Interviewer: The surface this nanobody covers is a strand and its neighboring loops and helices on a bacterial dinitrogenase iron-molybdenum cofactor biosynthesis domain-containing protein.

The target sequence is MIIAITAKEASLQSEVDPRFGRAAYFLIANSQTGEVYAHDNTEGIEADNGAGTGASQLMAEYKVDVLYTGHVGPKAAEVLDKAKITYHEHTEGTIEEVLARLPQEESSAPAEEPPEESVSAPENGTIRLAIPADSDAGLQAQRSGHFGKCAYYTLIDIKDQQVQQVVPLQNGGHVQGGCSVPVVLLNANHVNKLIVAGIGGRPLQGFRETGIEVYAGVGETVQETVDLFLNDQLSPISNDQVCGGGPQ

The starting nanobody is EVQLVESGGGLVQAGGSLRLFCAASGFTVSDVWMSWLRQAPGKRREWVALIKPDGSTYYADSVKDRFTISRDNAKNTVSLQMNSLKPEDTAIYFCARIWSLFGDSRSFAVAQWGQGTQVTVSS

Backbone model:
């Protein structure tokens, strides 16, 4: 079950933000993993109008099942209802207090179970690489220049400098939000390293916080990019934020 | 049904060792953040150790280098090896499934608790 809570700060000890469309943060919690992502809602705060409907569309992009917030306007409510998102108004207290009041969930999946793939964690000594791709053609796929809007991520398991497995992972399914969930998607699929043509500072920070190393890649196909990586010809993205270190 | 059952507690002399076990059912321990917490008489519950899905471990300063958290994925169990025990380690120890923010192992909240197991360290 995916739970969203509006928060004044990116913290589980934050107060609930009583505003929906202009909330400071959306905390997106996965009850099956216990992992929580903090979405910074600067765009919604700065929107001239439509902040509520924009936030409702964002909840749909995160595949939120239930939302806890203060007030939901009528147009935002229509979008949430169309997306079949349950919402609770007048939520008070801290995020951890709201999470503590949630019904305990059995491991059986009460929400829509996949058609979406969740790829098993790689074995010990194996590195899982992700490369944005235009198709599901594995190593033969054209590499996408669009990190967040790519059709697929090609997942490549590498052990002892050899490719062990190649799995195409569909990006975002039906919902269009650009790069709205790449950090959540790749972390849920146990990705260790991501190779992109380019990436913005905010997504880069999100990946670093999850322990995913980000590399600048060249090459037209996934195969070419993997070969460059295996020959140590790619560099980690070295803004003023990270030297090419190991994950932490 | 989600259940967490702790075992392995008991009475031990100072300087001794114990190993606690947590049997989980209804979920897979390697998919979630797992933690050991403890509560001494008259004190607040405090975290002791945690293990991430990727296997990374973190410890409270008071137990660092004495305690080791680990898991057995085949048996779906989490354990806590406690060495060089001190009287101040006397507490009820709880296994927990936790909520954690990405990238910050220090920002968490408890999702489910076990019943707890008593550890008593005599001086």
């Amino acid at each position: 079950m995916i739970i969203a809570i509006t928060a004044k700060e990116a913290s589980l000890q934050s107060e609930v933000d009583p505003r929906f469309g202009r909330a400071a943060y959306f905390l997106i919690a996965n009850s099956q993993t216990g992992e929580v992502y903090a979405h910074d809602n600067t765009e919604g705060i700065e929107a001239d109008n439509g902040a509520g409907t924009g936030a409702s569309q964002l909840m749909a992009e995160y595949k939120v099942d239930v939302l806890y917030t203060g007030h939901v306007g009528p147009k935002a409510a229509e979008v949430l209802d169309k997306a079949k998102i349950t919402y609770h108004e007048h939520t008070e207290g801290t995020i951890e207090e709201v999470l503590a009041r949630l019904p305990q969930e059995e491991s059986s999946a009460p929400a829509e179970e996949p058609p979406e793939e969740s790829v098993s964690a790689p074995e010990n000594g194996t590195i899982r690489l992700a490369i944005p791709a235009d198709s599901d053609a594995g190593l033969q796929a054209q590499r996408s220049g669009h990190f967040g809007k790519c059709a697929y991520y090609t997942l490549i398991d590498i052990k002892d400098q050899q490719v062990q497995q190649v799995v195409p992972l569909q990006n975002g399914g039906h919902v269009q939000g650009g790069c709205s969930v790449p950090v959540v998607l790749l972390n849920a699929n146990h990705v260790n390293k991501l190779i992109v043509a380019g990436i913005g500072g905010r997504p880069l920070q999100g990946f670093r916080e999850t322990g995913i190393e980000v590399y600048a890649g060249v090459g037209e196909t996934v195969q070419e990019t993997v070969d460059l990586f295996l020959n140590d010809q790619l560099s980690p993205i070295s803004n003023d934020q990270v030297c090419g270190g190991g994950p932490q | 049904e989600v259940q967490l059952v702790e075992s392995g507690g008991g009475l031990v002399q100072a300087g001794g060792s114990l190993r606690l076990f947590c049997a989980a059912s209804g979920f897979t321990v390697s998919d979630v953040w797992m933690s050991w917490l403890r509560q001494a008489p008259g004190k607040r519950r405090e975290w002791v150790a945690l293990i991430k899905p990727d296997g990374s471990t973190y410890y409270a300063d008071s137990v660092k280098d004495r305690f080791t958290i680990s898991r057995d994925n085949a048996k779906n169990t989490v354990s806590l090896q406690m060495n060089s025990l001190k009287p101040e380690d006397t507490a009820i120890y709880f296994c927990a499934r936790i909520w954690s923010l990405f990238g910050d192992s220090r920002s968490f909240a408890v999702a489910q608790w076990g019943q707890g197991t008593q550890v008593t360290v005599s001086s």

How do they meet?

Designer: Mostly through the binder's CDR3 loop, which pairs its backbone with target G34 and V36. All structures and binding outcomes here are computed, and none is measured.

Interviewer: The first trial is I98->S, at a CDR3 residue that only grazes target G34. What happens?

Designer: Predicted affinity decreases. The variant has no reliable pose, and so faint a contact doesn't explain the loss.

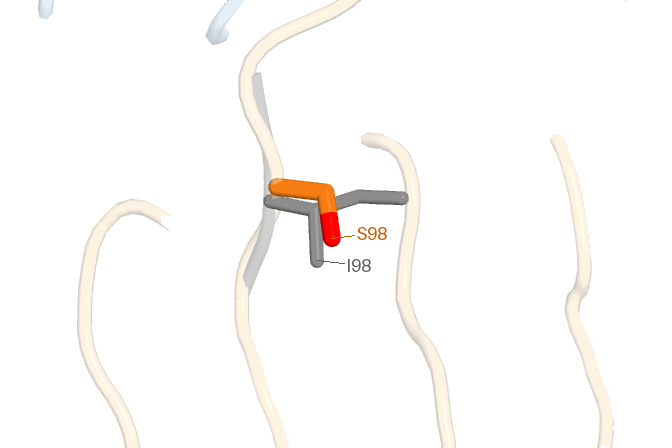
The binder's I98->S substitution, old side chain gray and new orange, with no target residue (blue in other close-ups) near enough to draw. Only one of the repeated predictions is pictured each time, with dashes for its possible hydrogen bonds; a bond that most other predictions lack is treated as absent in the text.

Interviewer: And S107->V? This CDR3 serine brushes target S11, L12 and Q13.

Designer: It is disfavored by the calculation, so the start remains the working design. No dependable placement emerges, leaving the cause unclear.

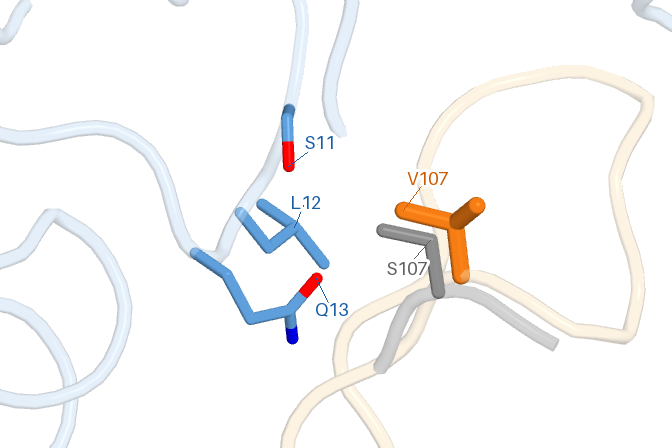
S107->V beside target S11, L12 and Q13.

Interviewer: Binder F102, in CDR3, rests against target E35, Y37, V184 and T210. What about F102->L?

Designer: The modelled interface improves, and leucine is carried forward. It contacts target E35, V36 and T210, keeping the backbone hydrogen bond to V36. A smaller aliphatic group may fit between strand and helix better than a ring.

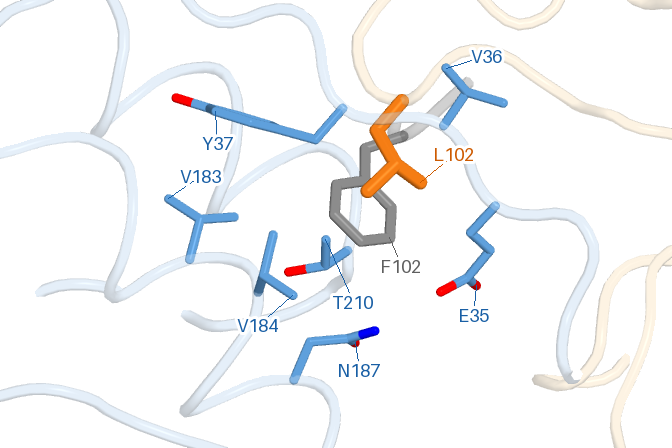
F102->L among target E35, V36, Y37, V184 and T210.

Interviewer: Binder S100 hydrogen-bonds to target G34 and V36, backbone to backbone. How does S100->A fare?

Designer: Predicted affinity increases, so alanine joins the working design. Both bonds persist, and binder L101 now meets target L12. The serine hydroxyl seems unnecessary for this pairing.

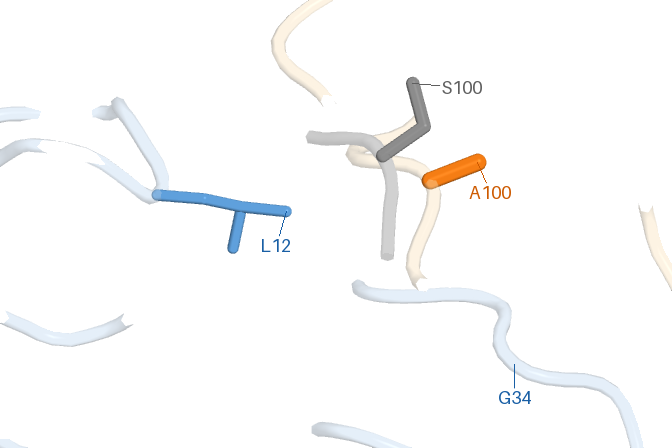
S100->A near target L12 and G34.

Interviewer: What of A109->Y, where the CDR3 alanine lies against target L12 and E96?

Designer: Predicted binding is greatly reduced. Tyrosine touches target E96 and A100 but leaves L12, and binder F108 loses its backbone bond to target Q13. The bulky ring probably displaces this stretch of loop.

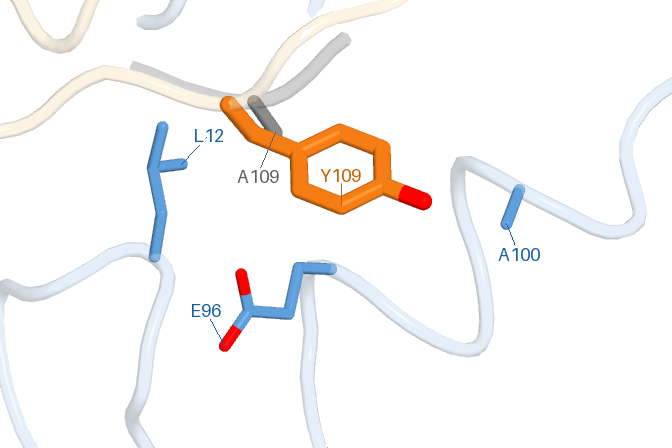
A109->Y with target L12, E96 and A100.

Interviewer: Binder L102 touches target E35 and pairs with the V36 backbone. What does L102->I do?

Designer: Predicted binding is essentially unchanged, and leucine stays. Isoleucine keeps both interactions, suggesting that branching matters little at this size.

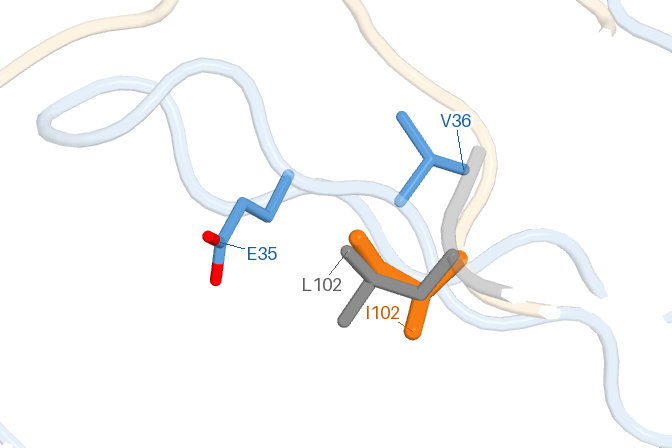
L102->I by target E35 and V36, with the old binder laid onto the new pose.

Interviewer: And G26->A in CDR1, where glycine has no lasting target contact?

Designer: The calculation rates the two about equally, so glycine remains. Alanine makes no lasting contact either, which may be why.

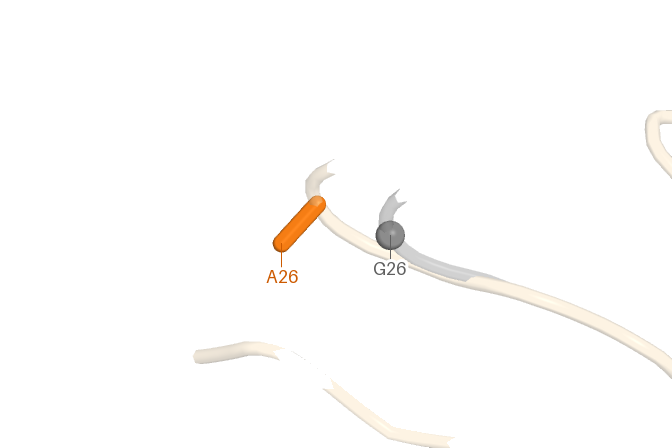
G26->A, with no target residue close enough to draw.

Interviewer: One trial combines Y58->D in CDR2 with A100->L, G103->Q and S107->D in CDR3. Beforehand, binder Y58 has no stable contact, A100 pairs with target G34 and V36, G103 skims target E209, and S107 hydrogen-bonds to target L12 and Q13. The result?

Designer: This variant is predicted to bind more tightly, and all four substitutions are kept. Binder Q103 lies against target Y37, A38, E209 and T210, hydrogen-bonding to the A38 backbone. Binder D107 bonds to target S11 and the L12 backbone. Binder L100 preserves the pairing, while D58 makes no stable contact.

Elsewhere, binder G26 gains a backbone bond with target S107, binder P53 meets target H190, and binder L102 reaches target N187, though binder L101 leaves target L12. Glutamine plausibly fills space that glycine leaves empty, but no substitution can take sole credit.

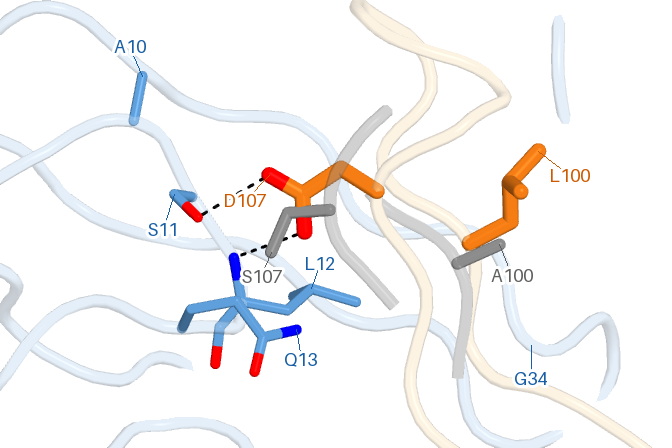
S107->D and A100->L with target A10, S11, L12, Q13 and G34.

Interviewer: With that glutamine lying between target Y37 and T210 and bonded to A38, how does Q103->F compare?

Designer: The modelled interface deteriorates sharply. Phenylalanine contacts target V183 and G206 instead, and the binder loses its bond to target E106 and contacts with H190 and N187. The ring cannot replace the amide's hydrogen bond, which may help position the loop.

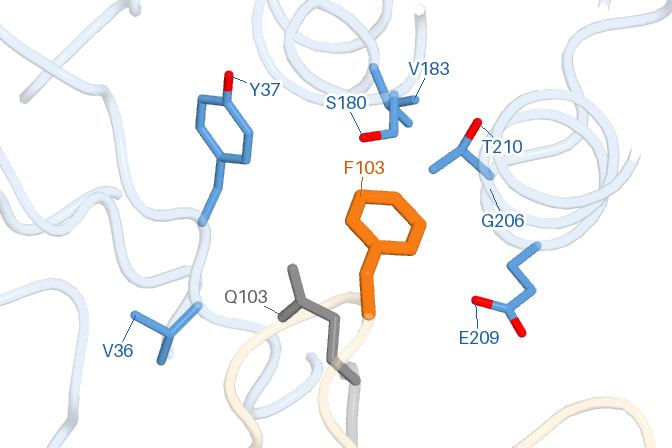
Q103->F amid target Y37, V183, G206, E209 and T210.

Interviewer: Binder F108 bonds through its backbone to target Q13. What follows from F108->L?

Designer: Predicted affinity holds about level, and phenylalanine stays. Leucine makes the same bond, so the ring appears dispensable.

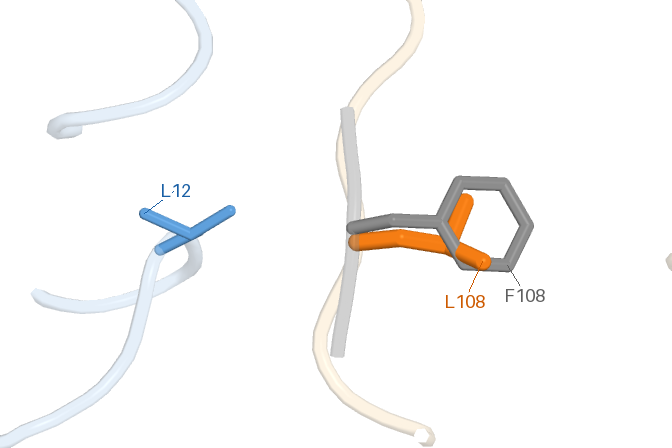
F108->L next to target L12.

Interviewer: And D107->V, replacing the aspartate bonded to target S11 and L12?

Designer: Predicted binding hardly moves, so the working design keeps aspartate. Valine touches both residues without hydrogen bonds, while binder A109 loses target E96 and binder Q112 loses its bond to target Q104. Since valine is disfavored in the starting design, its effect apparently depends on the surrounding sequence.

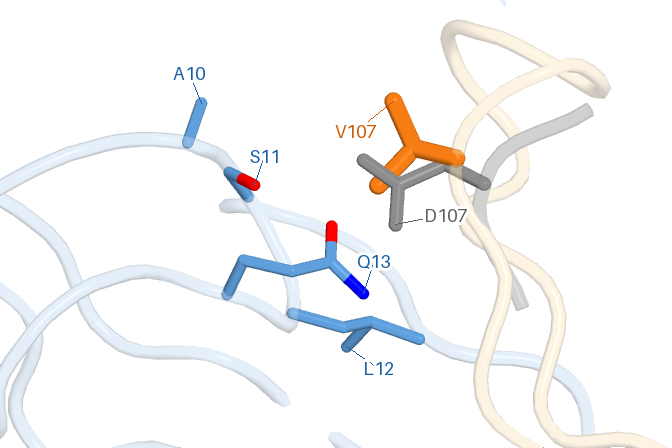
D107->V alongside target A10, S11, L12 and Q13.

Interviewer: Consider L102->M, Q103->G, A111->D and Q112->Y together in CDR3. The leucine contacts target E35, V36, N187 and T210, and Q103 bonds to target A38. A111 grazes target Q104, to which Q112 hydrogen-bonds. How does this go?

Designer: The combination is strongly disfavored by the calculation. No trustworthy pose results. Removing the side chain at binder position 103 may contribute, but the four effects can't be separated.

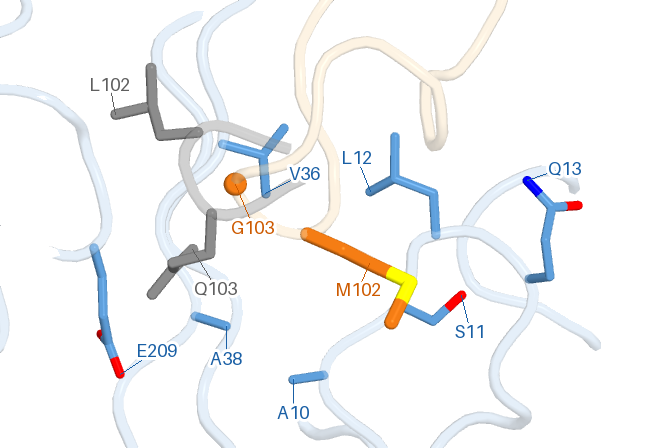
L102->M and Q103->G, laid onto the earlier design's pose, with target residues including V36, A38 and E209.

Interviewer: What about L102->W alone, at that leucine between target E35, V36, N187 and T210?

Designer: Predicted affinity decreases steeply. Tryptophan retains the backbone bond and target N187 and T210, but trades packing against E35 and V36 for Y37. Binder P53 also loses target H190. As with phenylalanine, the ring may be too large to sit well.

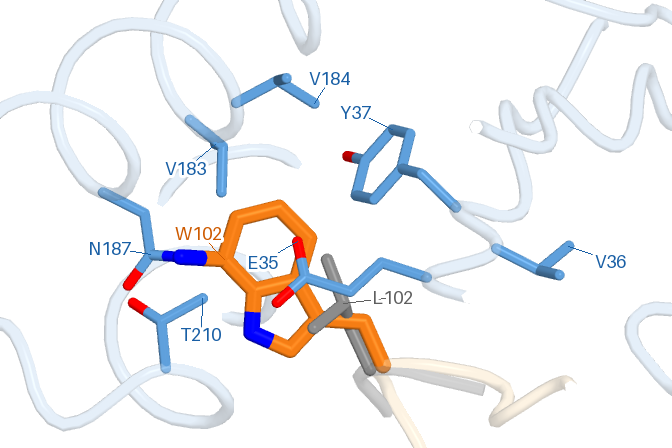
L102->W among target E35, V36, Y37, N187 and T210.

Interviewer: Take W99->F, L100->M, Q103->E and D107->N together. Binder W99 nestles among target A29, N30, S31, G34, V36, L99 and L102. The others bond to the target at G34 and V36, at A38, and at S11 and L12, respectively. What happens?

Designer: The variant is predicted to bind far more weakly. Phenylalanine misses target N30 and L102, glutamate only brushes target Y37 and R202, and binder W33 loses its bond to target E35. Methionine and asparagine keep the old bonds, the latter adding target Q13. The smaller ring, or a negative charge near target E209, could be responsible, but neither is isolated.

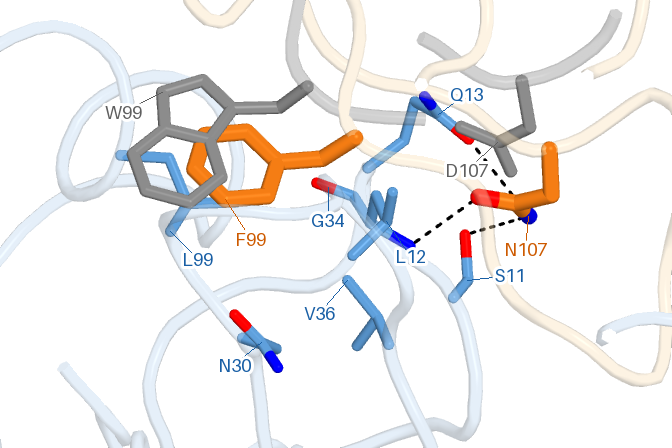
W99->F and D107->N with target S11, L12, Q13, N30, G34, V36 and L99.

Interviewer: And Q103->P, at the glutamine touching target Y37, A38, E209 and T210?

Designer: Predicted binding is much reduced. Proline keeps only E209 and T210. Binder L101 gains contacts, but binder L102 no longer packs against target V36 or N187. Proline lacks the amide and restricts the backbone, probably reshaping the loop.

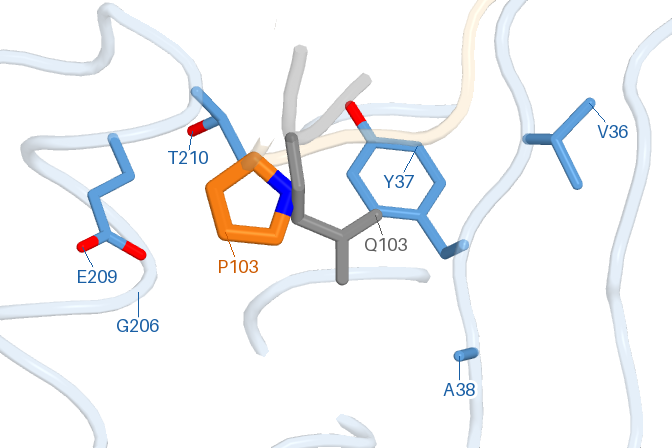
Q103->P near target V36, Y37, A38, E209 and T210.

Interviewer: Which design ranks highest overall?

Designer: The one carrying Y58->D, S100->L, F102->L, G103->Q and S107->D relative to the start. Its predicted binding is greatly improved, and its interface is modelled with confidence.

Its sequence is EVQLVESGGGLVQAGGSLRLFCAASGFTVSDVWMSWLRQAPGKRREWVALIKPDGSTDYADSVKDRFTISRDNAKNTVSLQMNSLKPEDTAIYFCARIWLLLQDSRDFAVAQWGQGTQVTVSS

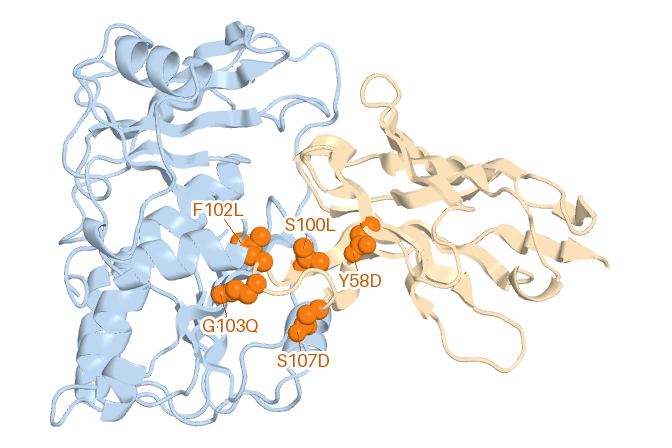
The whole final complex, target pale blue and binder pale orange, with side chains that differ from the start as orange spheres.

Interviewer: What does this target want from a binder?

Designer: The predictions favor a CDR3 whose backbone at positions 100 and 102 pairs with target G34 and V36, beside a broadly packed binder W99. In the binder, they prefer alanine over serine at 100, with leucine also accommodated, and leucine or isoleucine at 102. Glutamine suits 103, where it reaches the target A38 backbone, and small alanine suits 109. Binder positions 26 and 108 tolerate the substitutions tried, while 107 depends on context. The calculations argue against aromatic rings at 102, phenylalanine or proline at 103, tyrosine at 109 and serine at 98.